User: A lone tryptophan stands out among the many charged residues of a site on an ABC transporter from Alphaproteobacteria.

The target sequence, possibly just one domain, is: MTINDTAITTPDGRILFRIARSWIENGDRVALLGANGTGKTRLVERLRAALAESDPDIRGATSLKLGYSDQALSQLDTFATPWEAVKRLSNLPDHLTRSQLAGAGVGIDAQAAPITRLSGGQRARLAMLLLRLVQPNFYLLDEPTNHLDIKGQDMLESELIEHGAACLLVSHDRAFVRAVATRIWVITGKRLVEVDDSAPIFDKLMSN

The starting minibinder, 79 residues long, is: DEEEEELREEQRRVKYRIRYVIKAIEHLMRRMARRREDGGGGDEEDEEEDAADLAKIMQLMVELQELIAEYQALQAALA

Predicted complex (target, then binder):
Amino acid sequence: MTINDTAITTPDGRILFRIARSWIENGDRVALLGANGTGKTRLVERLRAALAESDPDIRGATSLKLGYSDQALSQLDTFATPWEAVKRLSNLPDHLTRSQLAGAGVGIDAQAAPITRLSGGQRARLAMLLLRLVQPNFYLLDEPTNHLDIKGQDMLESELIEHGAACLLVSHDRAFVRAVATRIWVITGKRLVEVDDSAPIFDKLMSN
Amino acid sequence: DEEEEELREEQRRVKYRIRYVIKAIEHLMRRMARRREDGGGGDEEDEEEDAADLAKIMQLMVELQELIAEYQALQAALA
């Protein structure tokens, strides 16, 4: 994925920050850092839109298969039950569907019940299961560990590290970023810059 | 000039590969540590998984040493 020189704006056209020519290749796991309100989510939204449709400045390979998750896990809202979600995304036989959901912490009674009845941890593990069933080669994750329990965070960490897929990650979780990120992008001074170490950036964000 | 820019680009790619290898080693070490905490280890399946993880760590350590030497050679060439 390549980003040519561009700017990220608010819907009314105000510039939040500028991006010089940048790229994400296979095996890159980029963590995007910056203070709240600097445009991290806007960049994620623009990348998602660019990979679904054309964009003058952002290009993905035609073979790119996107795995997307946002802070609210809004991708789950398109399904009534965990059972429906697995069946629609994967076409697994019924016995495998049951075992996959059970492995994600969704017991037999919950599999046919509304997703709205799941705990926050169950929703996060279900979301991670559905991402895995899609088999993406590029992950676009906006605050994926927010409200995620320890087990769900471990599952996500293993998924990202054990695959070779590219990733753009927005996260305020210092330990998670240190565990998975290979590259660090920072929004500062209304510009996107790449830095070698996330620790000073997190220290600066915490001191505000 | 173009030759210097190519060396700097290669050094960046080697740096990213070094980080990739380090993260893989750390992940495998954490996975082995979790197995020891969860059951004390010692069943046949855990021993096989530990042996596989250790073999991969040793392979990655060799690759890491080679990458570090490559990085240092590129740094000397750019000096």

How do they meet?

Advisor: The binder's first helix lies across target strands, loops and helices, making mostly polar contacts. All structures and outcomes here are computed predictions, with no binding measurements behind them.

User: What happens with Y16D and R31K together?

Advisor: Binder Tyr16 rests against target Arg183 and Glu194 and hydrogen bonds to the latter, while binder Arg31 forms a salt bridge with target Glu162. Predicted affinity is far lower, and the binder cannot be placed reliably. Putting an acid in place of a ring beside Glu194 is a plausible cause, but this design does not separate the mutations.

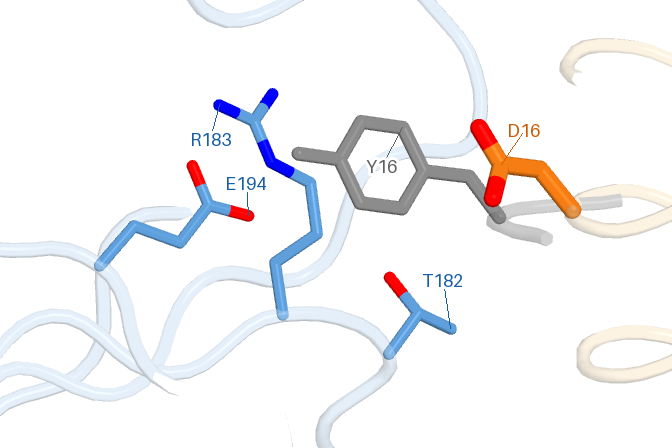
Y16D is shown with the old side chain in gray, the new one in orange, and target Thr182, Arg183 and Glu194 in blue. In every panel, a dashed line is a polar contact in that particular model; the description keeps to bonds found in a majority of the models.

User: What about R19P?

Advisor: Binder Arg19 touches target Thr182 and Asp196, hydrogen bonds to both backbones and pairs with the aspartate's charge. Predicted binding is essentially unchanged, so the starting design remains the current lead. Proline only leans against Thr182, which suggests that the arginine's polar network brings little net benefit.

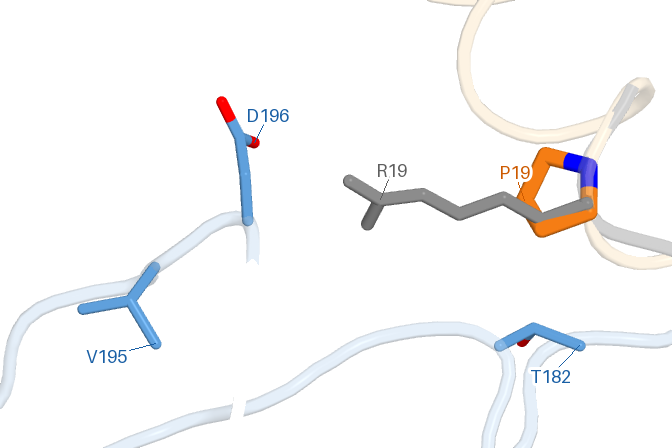
R19P appears with target Thr182, Val195 and Asp196.

User: And R19N?

Advisor: This replaces the same arginine, with its links to target Thr182 and Asp196. The mutation is predicted to boost binding, and this design becomes the current lead. Asparagine lets go of Asp196 but keeps the contact and backbone hydrogen bond with Thr182. A short amide may make that bond, which proline cannot, at less cost than ordering a long arginine.

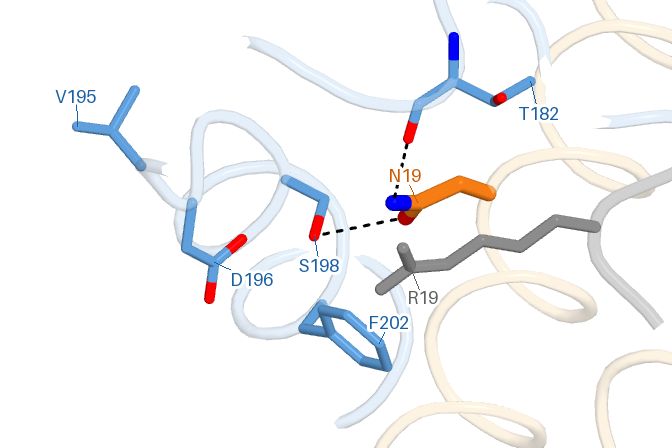
R19N is drawn near target Thr182, Val195 and Asp196.

User: With Asn19 in place, what does R34K do?

Advisor: Binder Arg34 lies against Asp154 on a target helix, forming a salt bridge. The predicted effect is about neutral, and the arginine stays. Lysine makes the same bridge, so a positive charge of either shape seems sufficient.

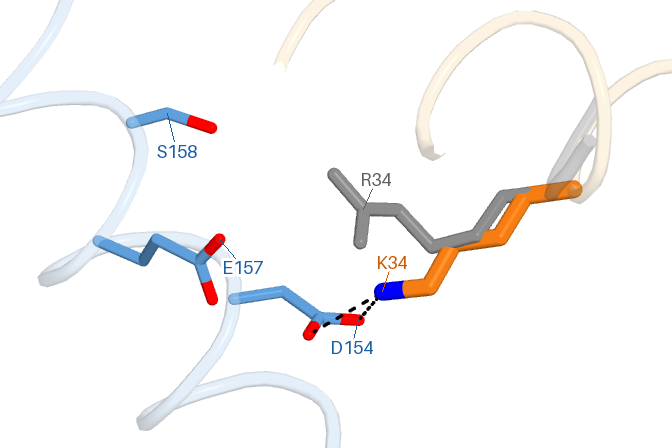
R34K is shown beside target Asp154, Glu157 and Ser158.

User: How does K23F fare?

Advisor: Binder Lys23, midway along the interface, donates a hydrogen bond to the backbone of target Arg178. The mutation is predicted to destabilize the complex severely, leaving no dependable arrangement to inspect. A phenyl ring cannot donate that bond, which may explain the loss.

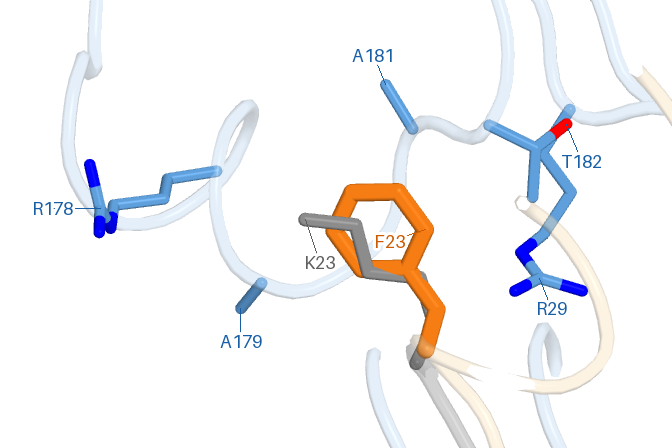
K23F appears with target Arg29, Arg178, Ala179 and Ala181.

User: What follows from R31P?

Advisor: Binder Arg31 pairs with target Glu162 in the current lead. Predicted binding is greatly reduced, and the binder's position becomes uncertain. Proline removes the charge and lacks the backbone hydrogen a helix uses, so it may both break the bridge and distort this stretch.

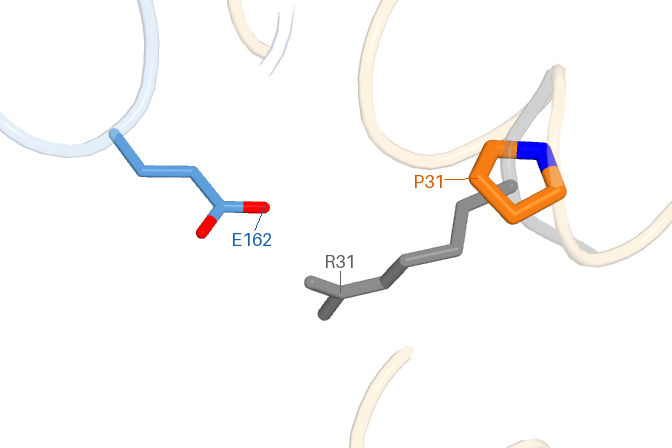
R31P is laid onto the earlier design's pose beside target Glu162.

User: What about E9F?

Advisor: Binder Glu9, early in the first helix, only grazes target Trp23. The predicted effect is strongly negative, with no trustworthy placement of the binder. So faint a contact does not explain so large a loss, but an aromatic neighbor evidently does not guarantee that another ring will fit.

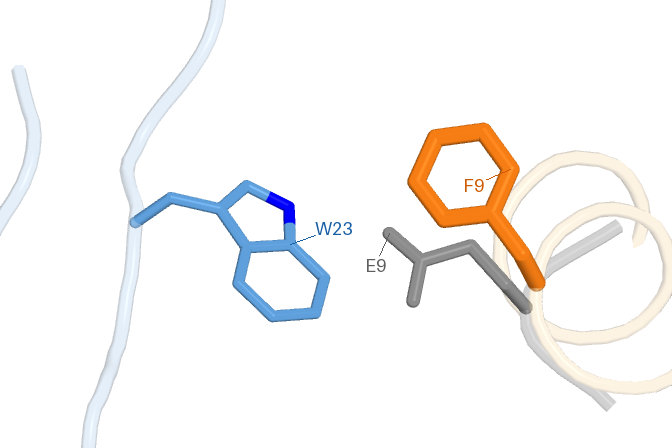
E9F is overlaid on the earlier design's pose near target Trp23.

User: What does K23W do?

Advisor: It replaces the binder lysine that bonds to the backbone of target Arg178. Predicted affinity is much lower, and no clear binding mode emerges. Tryptophan has a hydrogen bond donor, but one fixed in a bulky ring probably cannot reach where the flexible amine does.

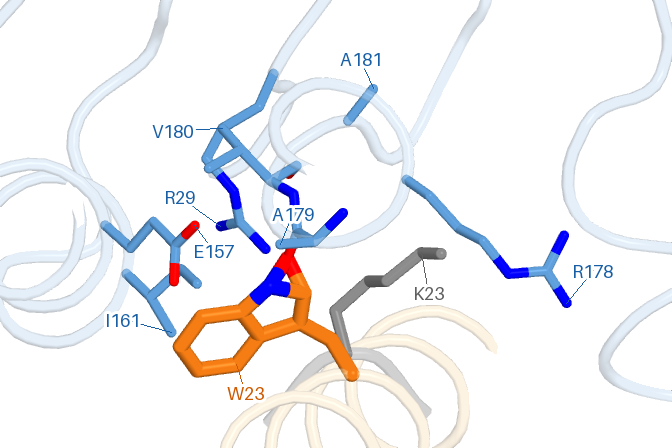
K23W is drawn among target Arg29, Glu157, Ile161 and Arg178.

User: And K15M?

Advisor: Binder Lys15 forms a salt bridge with Asp196 in a target loop. This mutation is predicted to diminish binding. Methionine still touches Asp196, and binder Tyr71 gains a contact with target Phe202, but these apparently do not make up for the lost charge pair.

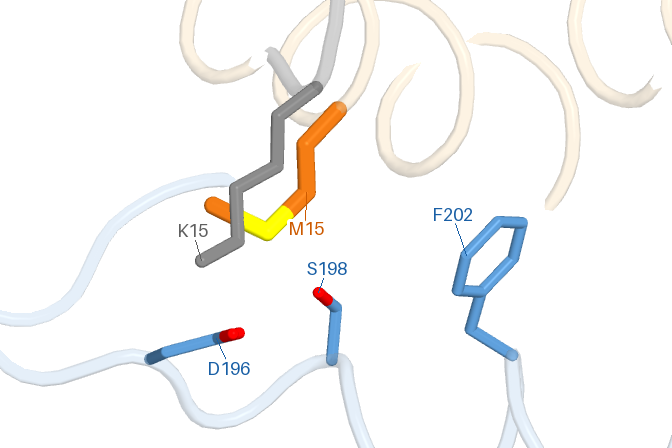
K15M is shown with target Asp196, Ser198 and Phe202.

User: What happens when Y16P comes with E26I?

Advisor: Binder Tyr16 contacts target Arg183 and hydrogen bonds to Glu194, whereas binder Glu26 has no lasting target partner. Predicted binding is reduced. Proline touches Arg183 but loses Glu194, and isoleucine finds no steady contact. Binder Lys23 gains contacts with target Val180 and Ala181, including a backbone hydrogen bond to the latter. Losing the tyrosine may outweigh those gains, though neither mutation is tested alone.

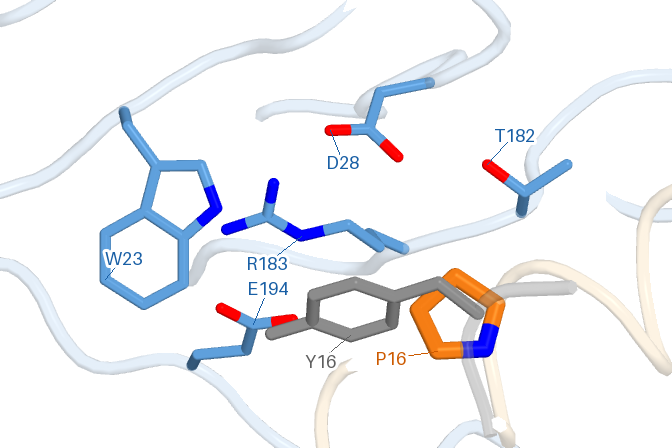
Y16P appears with target Trp23, Arg183 and Glu194.

User: And Y20Q with E26D?

Advisor: Binder Tyr20 lies over Gly27 in a target loop, and binder Glu26 again has no steady partner. Together they are predicted to destabilize the complex greatly, leaving the new contacts unresolved. Glycine exposes backbone that a flat ring can cover, so glutamine may be a poor substitute, although the aspartate could also weaken the helix.

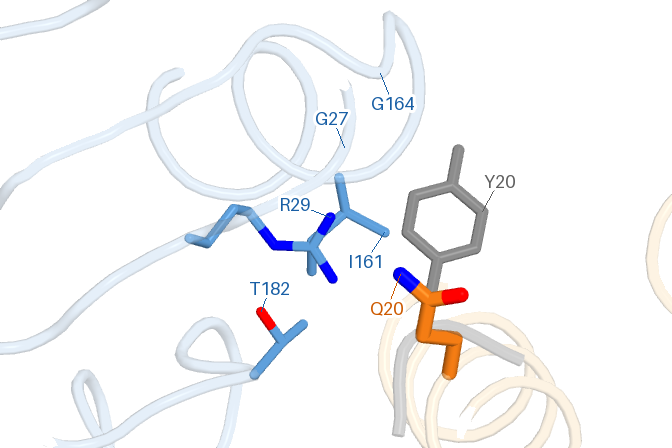
Y20Q is drawn near target Gly27, Arg29 and Gly164.

User: How does K15L compare with the current lead?

Advisor: Here the binder again gives up the lysine paired with target Asp196. Predicted affinity is far lower, and the binder has no reliable position. Both leucine and methionine lack the charge, suggesting that it matters, but the contacts do not explain why leucine costs more.

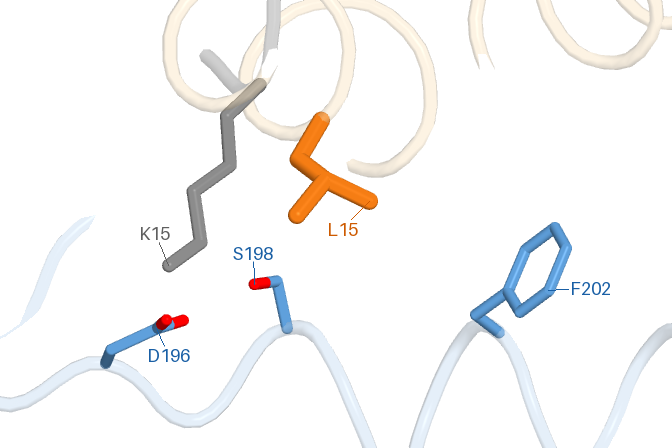
K15L is shown beside target Asp196, Ser198 and Phe202.

User: What about K23S?

Advisor: A small polar residue replaces the binder lysine that reaches the backbone of target Arg178. Predicted binding is sharply reduced, without a well-defined complex. Serine can donate a hydrogen bond but is probably too short, so excess bulk cannot be the only problem at this position.

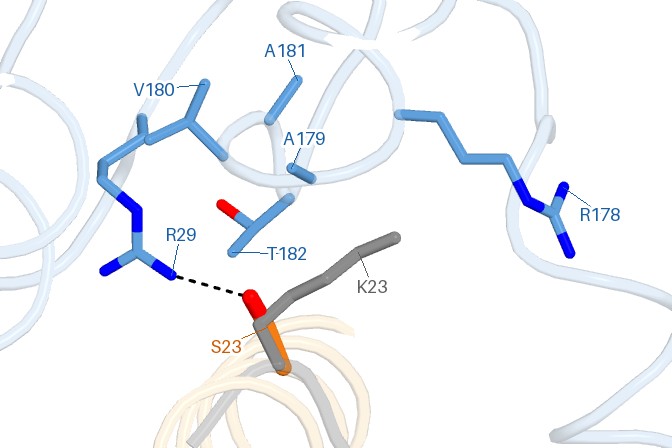
K23S appears with target Arg178, Ala179, Val180 and Ala181.

User: And K23D?

Advisor: This reverses the charge on the binder residue bonded to target Arg178. The predicted effect is again strongly negative, and the docking is uncertain. A carboxylate cannot donate to a backbone carbonyl and may be repelled by it. Taken together, the substitutions here suggest a need for lysine's reach and positively charged donor.

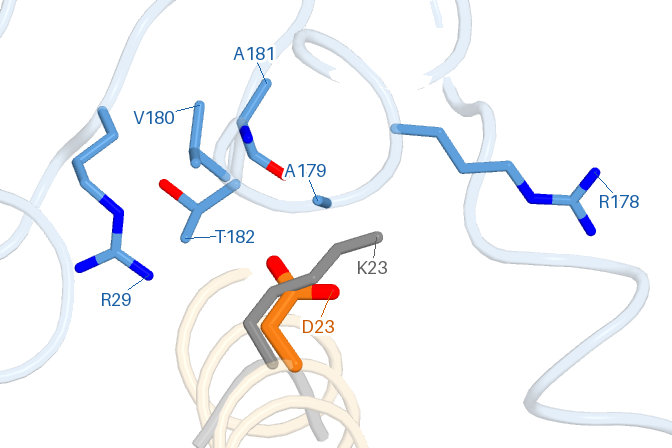
K23D is laid onto the earlier design's pose near target Arg29, Arg178 and Ala181.

User: What does L64Y do?

Advisor: Leu64 sits in the binder's second helix, with no persistent target contact. Predicted affinity stays about level, so the mutation is not kept. Tyrosine makes no steady contact either, probably because the position lies outside the interface.

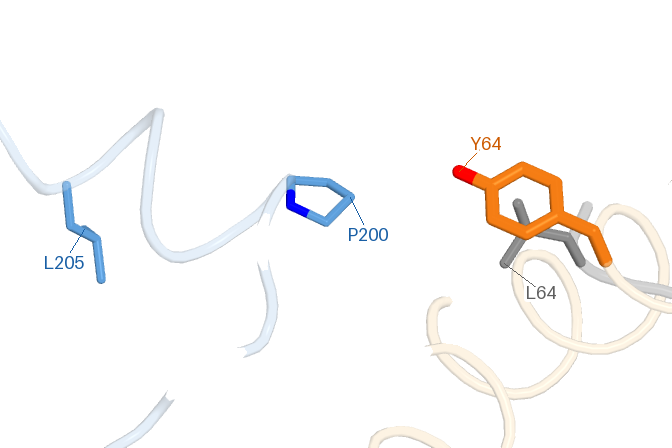
L64Y is drawn with target Pro200 and Leu205.

User: What about A24F together with R31K?

Advisor: Binder Ala24 just brushes target Ile161, and binder Arg31 pairs with target Glu162. The combination is predicted to stabilize the complex, and both mutations join R19N in the current lead. Phenylalanine settles against Ile161 and Glu162, while lysine keeps the salt bridge. Binder His27 also gains contact with target Glu157 and a hydrogen bond to target Ser158. The ring plausibly fills space beside the target helix, but the benefit can only be assigned to the pair.

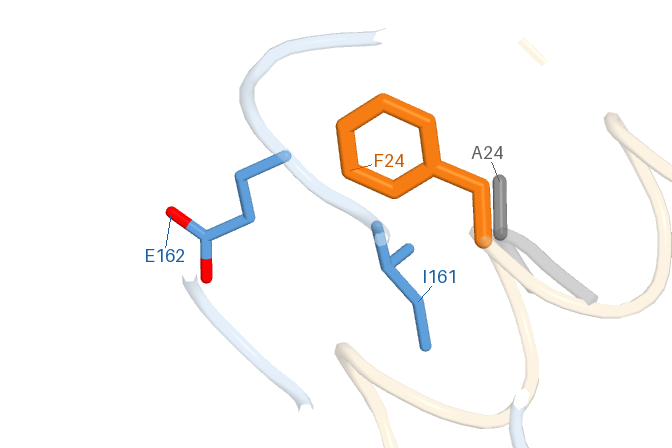
A24F is shown with target Ile161 and Glu162.

User: How does R12A fare?

Advisor: Binder Arg12 makes only glancing contact with target Trp23. Predicted affinity is higher, and this design becomes the current lead. Alanine sits against Trp23, binder Tyr16 now reaches that ring too, and binder Glu9 gains a salt bridge with target Arg21. Removing a long, charged side chain may let the helix settle closer to the tryptophan.

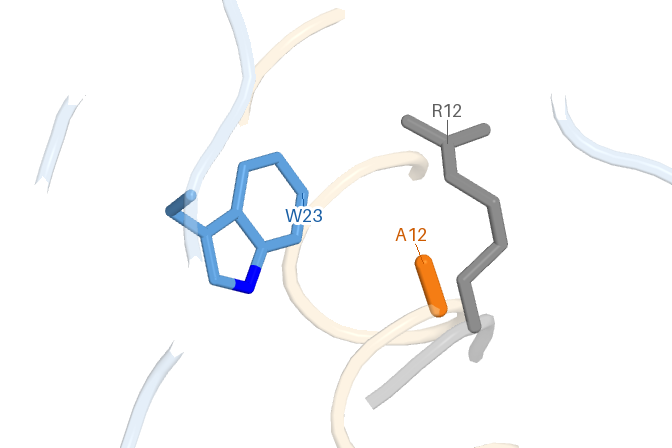
R12A appears beside target Trp23.

User: Which design is best overall?

Advisor: The one carrying R12A, R19N, A24F and R31K. Its predicted affinity is far higher than that of the starting design, and its interface is modelled with confidence.

Its sequence is: DEEEEELREEQARVKYRINYVIKFIEHLMRKMARRREDGGGGDEEDEEEDAADLAKIMQLMVELQELIAEYQALQAALA

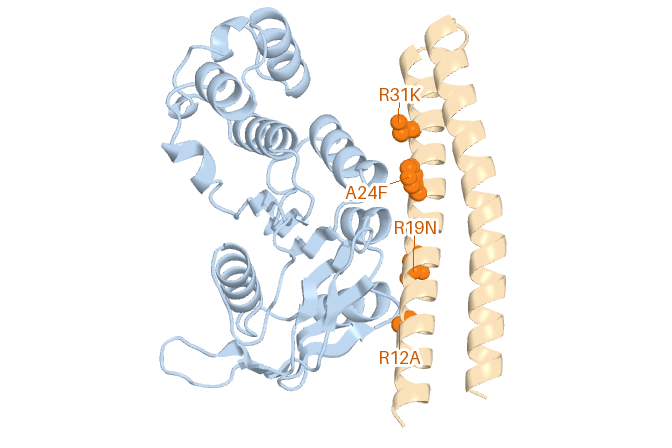
The whole final complex is shown with the target in pale blue, the binder in pale orange and the side chains that differ from the start as orange spheres.

User: What does this target want from a binder?

Advisor: The predictions favor a helix with lysine at position 23 reaching the backbone of target Arg178, and lysine at 15 pairing with target Asp196. Aromatic rings suit the surface nearby: binder Tyr16 against target Trp23, Arg183 and Glu194, binder Tyr20 over target Gly27, and binder Phe24 against target Ile161, although each ring's evidence comes from paired mutations. Shorter side chains are favored at two binder positions, alanine at 12 beside the target tryptophan and asparagine at 19 bonding to target Thr182.

Charges line up along the rest. Binder Arg13, Arg30, Lys31 and Arg34 meet target Glu25, Glu157, Glu162 and Asp154, respectively, and binder Glu9 meets target Arg21. Binder His27 hydrogen bonds to target Glu157 and Glu162, though its importance, like that of Arg13 and Arg30, is untested.

The predictions argue against replacing binder Lys23, putting hydrophobic residues at 15, or placing phenylalanine at 9 or proline at 31. Less certainly, they also argue against giving up the tyrosines at 16 and 20.